# Changing a minibinder against ribonuclease VapC

The target was a VapC ribonuclease from Comamonadaceae, a member of a family best known from bacterial toxin–antitoxin systems. Its site was a mostly helical surface that mixed hydrophobic and charged side chains.

Target sequence: MSVKYLLDTNTLIYAQKRQGQCLPRIAQHPSEGLVWSVVSLQELAFGMGKSAYPERMKAYLEALKHLYALLNFDGACAERAGQLRAQLALQGTPIGPYDLQIAATALVHGLTLVSRNTREFARVPGLLFEDWYE

Starting binder, 82 residues: MSDEDAAEVFAAFARGKGMSEEEIERRREAFRKVIEKYELSDEEVGALLLAILFGDIEELEEAEKDEEAIREFLREAAEKFR

Every structure and binding outcome here was predicted by computer, not measured. Each design was made from the best one so far, called the baseline, and compared with it.

## Glu72Ala

What Glu72Ala did to predicted binding was leave it about as it was. This position in the binder's fifth helix had no consistent contact with the target as either glutamate or alanine, so the interface apparently had little to lose. The starting design remained the baseline.

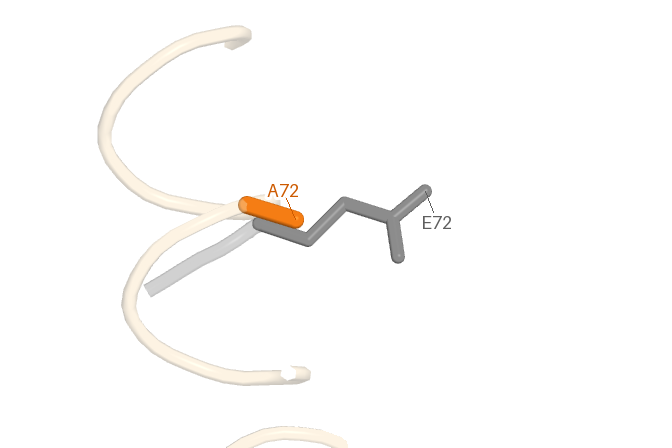
Binder Glu72Ala, with the old side chain gray and the new one orange; target residues, blue in close-ups, are too distant to appear here. Dashes in these pictures mark polar contacts in a single prediction; a bond that most other predictions lack is treated as absent in the text.

## Val9Ile/Phe10Asn

Val9Ile/Phe10Asn was a predicted improvement on the baseline. Both positions lay in the binder's first helix. Val9 had rested against the target's Gln16, Arg18, Leu23 and Tyr60, and isoleucine kept all of these but Arg18. Phe10 had covered the target's Ala59, Tyr60 and Ala63, whereas asparagine found no lasting partner there.

Those losses did not explain the gain. Isoleucine's extra carbon may have filled its space better, or the phenyl ring may have fitted awkwardly, but neither change was tested alone. Both entered the new baseline.

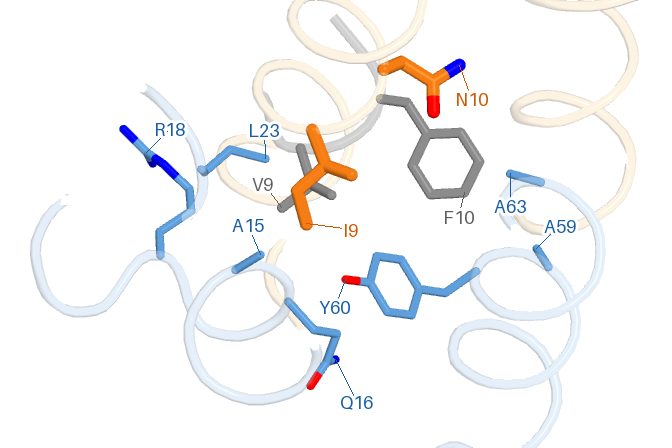
Binder Val9Ile/Phe10Asn, with target residues including Gln16, Arg18, Leu23, Ala59, Tyr60 and Ala63.

## Phe81Tyr

With Phe81Tyr in the binder, modelled binding stayed put. Phenylalanine, near the end of the fifth helix, only grazed the target's Glu62 and His66, and tyrosine did the same. Its added hydroxyl seemed to find nothing useful to do, and the change was set aside.

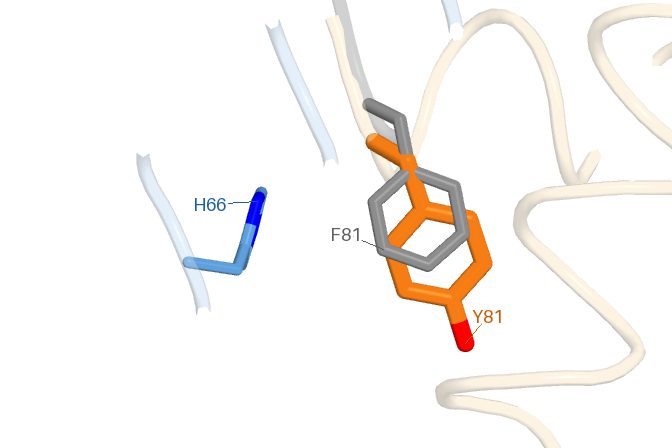
Binder Phe81Tyr beside the target's His66.

## Leu49Phe

Leu49Phe strengthened predicted binding. From the binder's third helix, leucine had scarcely reached the target's Ala59, while phenylalanine settled against it. Alanine's small side chain leaves room on a helix surface, and a broad ring probably covered that spot more fully. Phe49 joined the baseline.

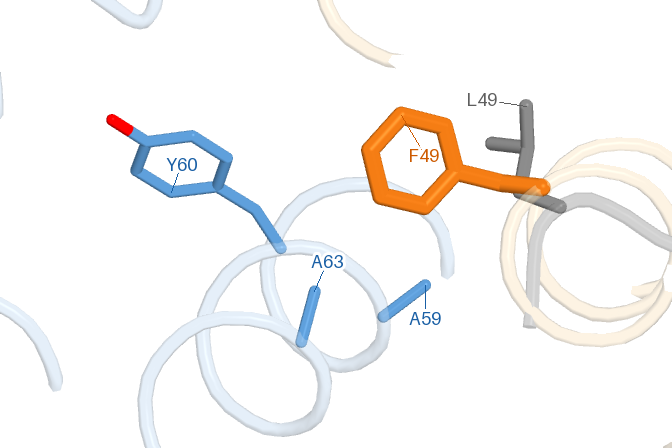
Binder Leu49Phe with the target's Ala59, Tyr60 and Ala63.

## Asp5Glu/Arg15Tyr

Asp5Glu/Arg15Tyr was a large regression in computed binding. In the binder's first helix, Asp5 had both leaned on the target's Arg18 and formed a salt bridge with it. Glutamate kept the contact but lost the bridge. Binder position 15 only brushed the target's Ala27 before and after, while the binder's Ile9 came away from the target's Leu23.

Glutamate carries the same charge on a longer arm, which may have spoiled the pairing geometry. Tyrosine could also have disturbed the helix, so the blame could not be assigned. Neither change was kept.

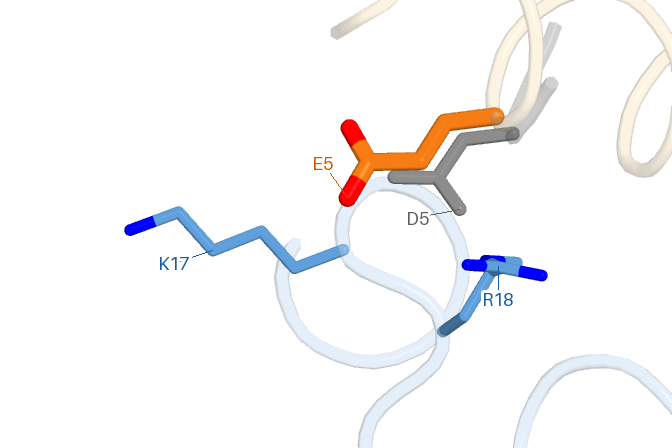
Binder Asp5Glu with the target's Lys17 and Arg18.

## Ile9Arg/Ala12Leu

When Ile9Arg/Ala12Leu was made, predicted binding fell sharply. In the baseline's first helix, Ile9 had nestled among the target's Gln16, Leu23 and Tyr60, with Ala12 also against that leucine. The new design could not be placed reliably on the target, so its contacts were unknown.

Arginine may have forced a charge into a largely hydrophobic patch, and leucine may have crowded a space suited to a methyl group. Either could have been responsible, and both were dropped.

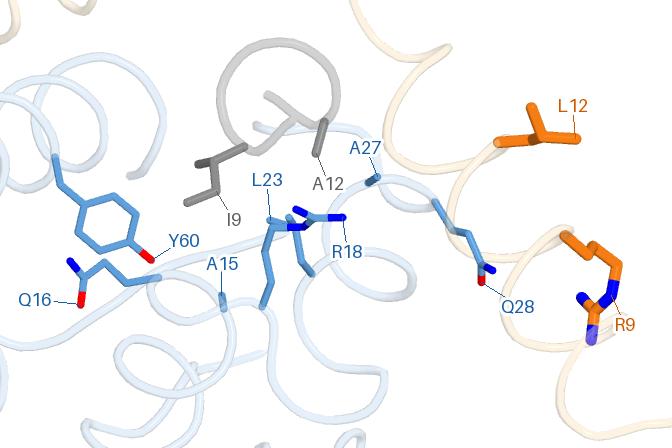
Binder Ile9Arg/Ala12Leu laid onto the baseline's pose, with target residues including Gln16, Leu23, Ala27 and Tyr60.

## Ala6Phe

What Ala6Phe did to modelled binding was strengthen it. Alanine, in the binder's first helix, had made no regular contact, but phenylalanine reached the target's Arg56. The binder's Asp42 also came to lie against that arginine, giving up its packing with the target's Tyr53 and Glu55. The binder's Asp5 stopped packing against the target's Arg18, though their salt bridge survived.

Arginine offers more than a charge: its hydrocarbon stem and flat tip are both good surfaces for an aromatic ring. That pairing plausibly outweighed the losses, and Phe6 was carried forward.

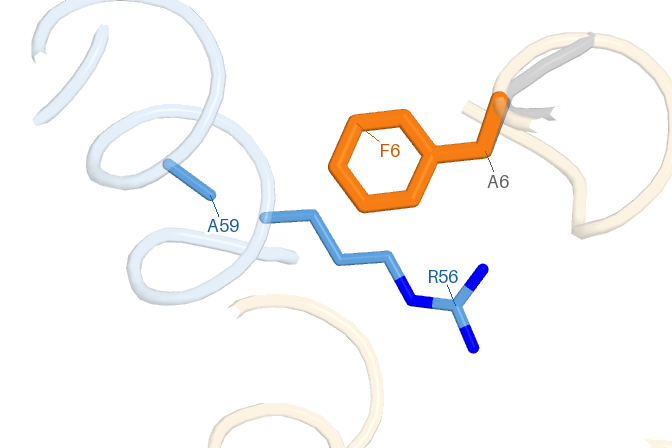
Binder Ala6Phe with the target's Arg56 and Ala59.

## Phe81Tyr with Phe6 and Phe49 present

Phe81Tyr, tried on the updated baseline, brought no real difference in predicted binding. This time tyrosine rested on the target's His66, where phenylalanine had only skimmed that residue and Glu62. A closer contact at this edge apparently added little, and the binder kept Phe81.

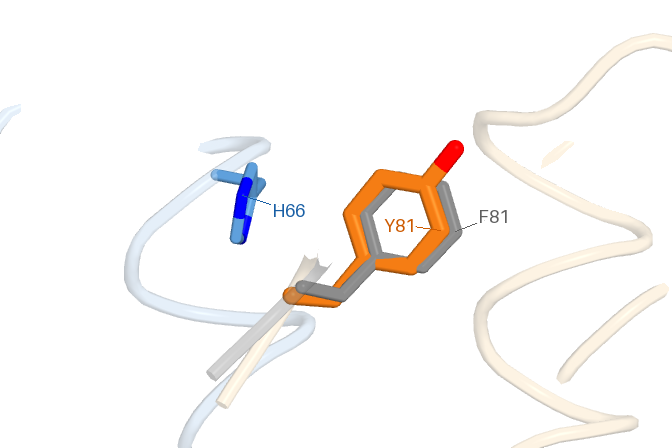
Binder Phe81Tyr and the target's His66.

## Ser2Asp

With Ser2Asp, computed binding held level. Serine, in the binder's opening loop, made only glancing contact with the target's Arg56. Aspartate could in principle pair with arginine, but it stayed just as marginal and formed no salt bridge. The baseline stood.

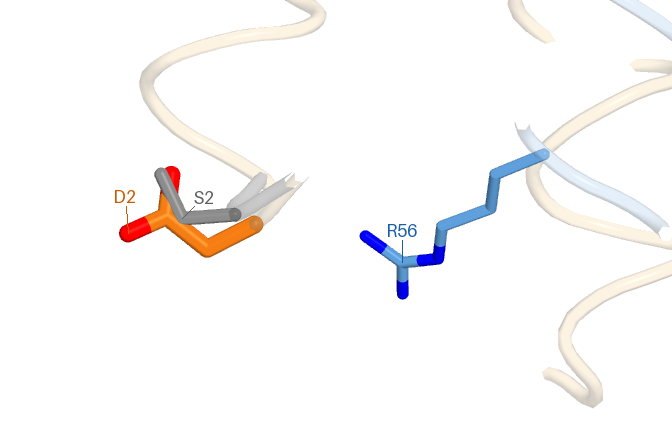
Binder Ser2Asp near the target's Arg56.

## Ser2Thr

Ser2Thr left predicted binding much as it was. Threonine retained the hydroxyl and added a methyl group, yet it too hardly met the target's Arg56. This loop position seemed too peripheral for the difference to matter, and serine stayed.

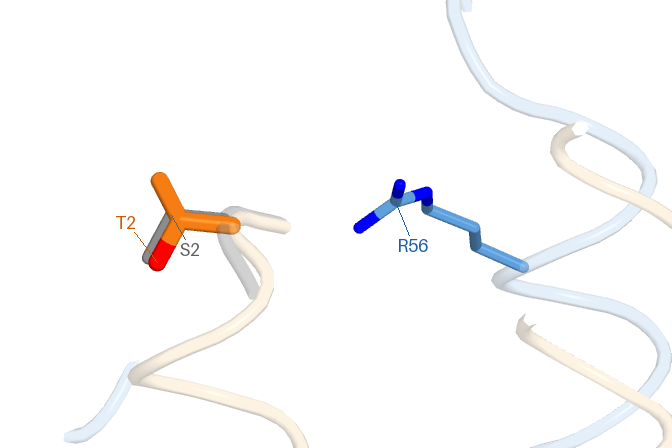
Binder Ser2Thr near the target's Arg56.

## Lys33Arg

Lys33Arg was a predicted tie with the baseline. The swap preserved a positive charge in the binder's second helix, where neither side chain steadily engaged the target. Arginine's extra hydrogen-bonding capacity presumably went unused, and it was not adopted.

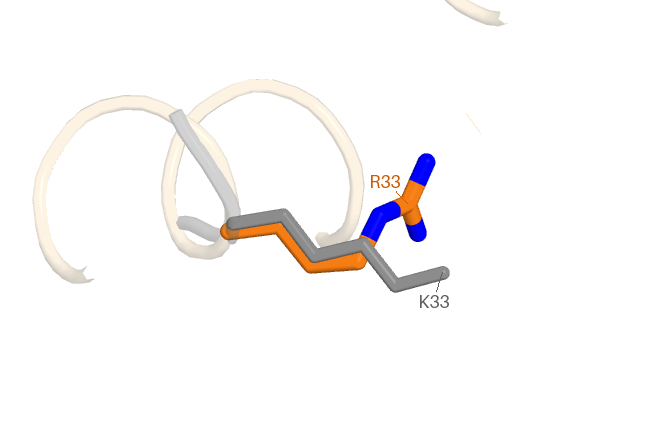
Binder Lys33Arg, with no target residue near enough to show.

## Ser2Thr/Glu72Ala

When Ser2Thr/Glu72Ala was made, modelled binding stayed about the same. Binder position 2 still just brushed the target's Arg56, and position 72 remained off the interface. The binder's Phe81 did settle onto the target's His66, without evident benefit. Changes that had been neutral separately were neutral together, and neither was retained.

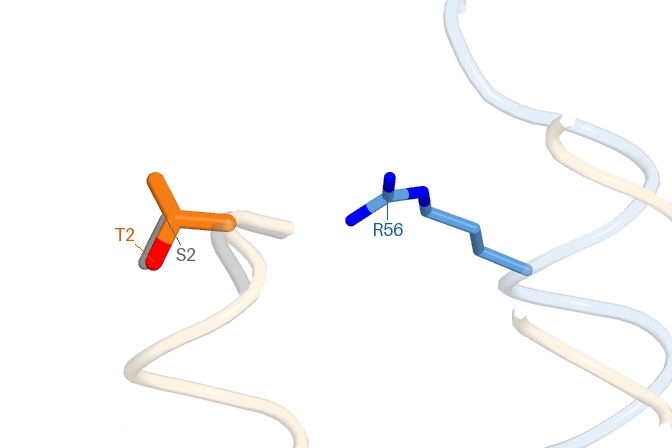
The binder's Ser2Thr change with the target's Arg56.

## Ala11Pro

What Ala11Pro did to predicted binding was weaken it severely. Alanine had no steady partner on the target, but it sat in the binder's first helix, amid the interface residues Ile9, Ala12 and Phe13. With proline, no trustworthy bound arrangement emerged.

Proline lacks the backbone hydrogen that a helix needs for its hydrogen bonds, and it tends to introduce a kink. It probably distorted the support for those neighbours. The baseline kept Ala11.

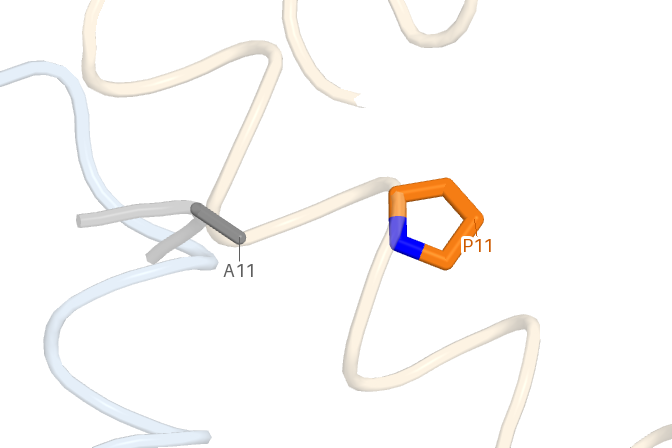
Binder Ala11Pro laid onto the baseline's pose, with no target residue close enough to draw.

## Arg32Gln

Arg32Gln amounted to no change from the baseline in computed binding. It removed a positive charge from the binder's second helix, but neither residue held a contact with the target. That charge appeared unimportant to the interface, and the baseline was left alone.

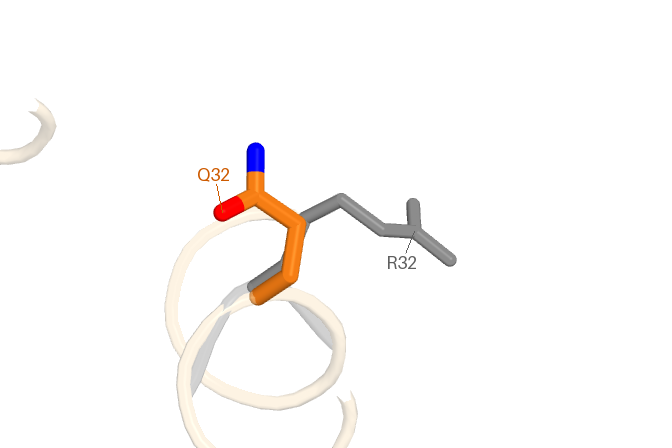
Binder Arg32Gln, with no target residue within drawing range.

## Glu43Val

With Glu43Val, predicted binding stayed put. Glutamate, in the binder's third helix, had lain against the target's Glu55, bringing like charges together. Valine kept the contact without the charge. Relieving that repulsion might have been expected to help, but perhaps water already screened it. Glu43 remained.

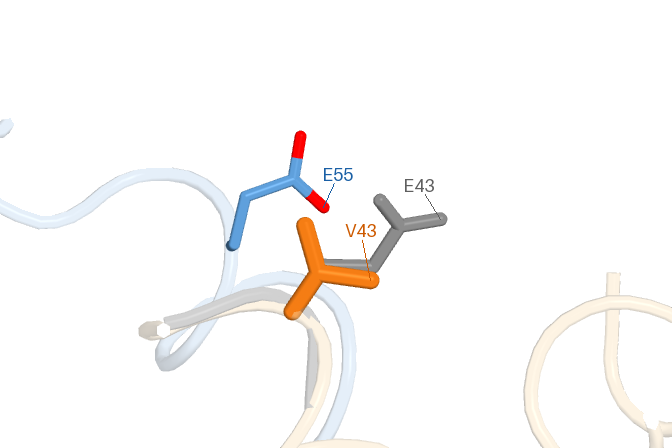
Binder Glu43Val beside the target's Glu55.

## Asp56Asn

Asp56Asn left modelled binding essentially as it was. In a binder loop, it replaced an acid with a neutral amide of similar shape. Neither made sustained contact with the target, which probably explained the indifference, and the change was not kept.

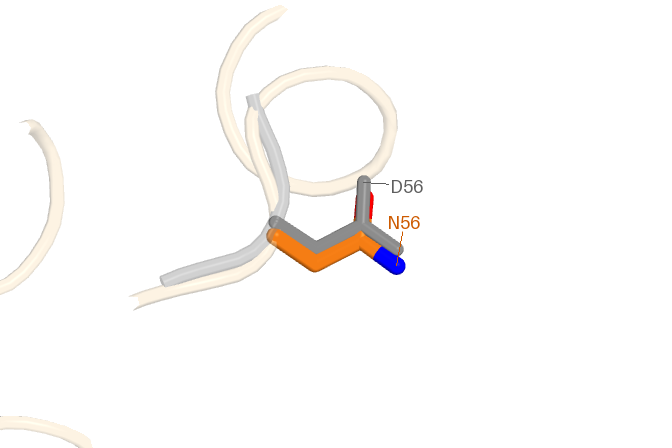
Binder Asp56Asn, with no target residue close enough to appear.

## Ala6Phe/Val9Ile/Phe10Asn/Leu49Phe

The best design overall carried Ala6Phe/Val9Ile/Phe10Asn/Leu49Phe. It was predicted to bind far better than the start, and its interface was modelled with confidence.

Final sequence: MSDEDFAEINAAFARGKGMSEEEIERRREAFRKVIEKYELSDEEVGALFLAILFGDIEELEEAEKDEEAIREFLREAAEKFR

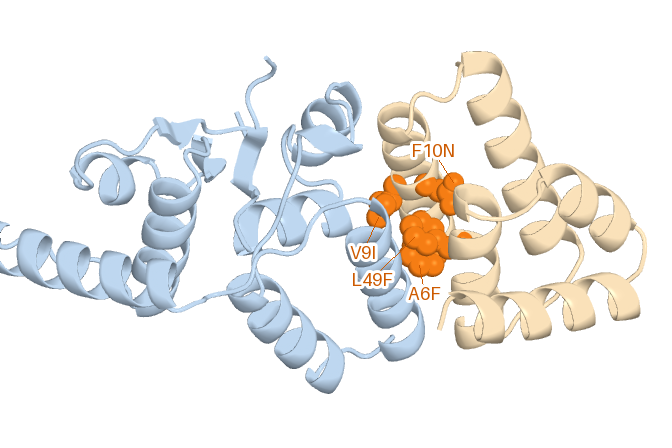
The whole final complex, with the target pale blue, the binder pale orange and side chains that differ from the start as orange spheres.

## What this target wanted from a binder

The predictions favored a hydrophobic face built from the binder's first and third helices. On the first, Ile9 met the target's Gln16, Leu23 and Tyr60, the small Ala12 met its Leu23, and Phe13 covered its Tyr60, Ala63 and Leu67. On the third, Phe49, Leu50 and Phe54 together spanned the target's Ala59, Glu62, Ala63, His66 and Leu67. The gains traceable to single changes came from aromatic rings at binder positions 6 and 49, where smaller residues had fallen short of the target. Rings were not needed everywhere, since the binder's Phe10 gave way to asparagine in a favored pair with Val9Ile.

Around that face, the best design kept acids beside the target's arginines: binder Asp3 and Asp42 paired with target Arg56, and binder Asp5 with target Arg18. Changes at binder positions 2, 32, 33, 43, 56, 72 and 81 made little predicted difference.

The predictions argued against proline within the first helix. They also counselled caution about lengthening the binder's Asp5, putting tyrosine at 15, a charge at 9 or bulk at 12, although each of those was tested only as half of a pair.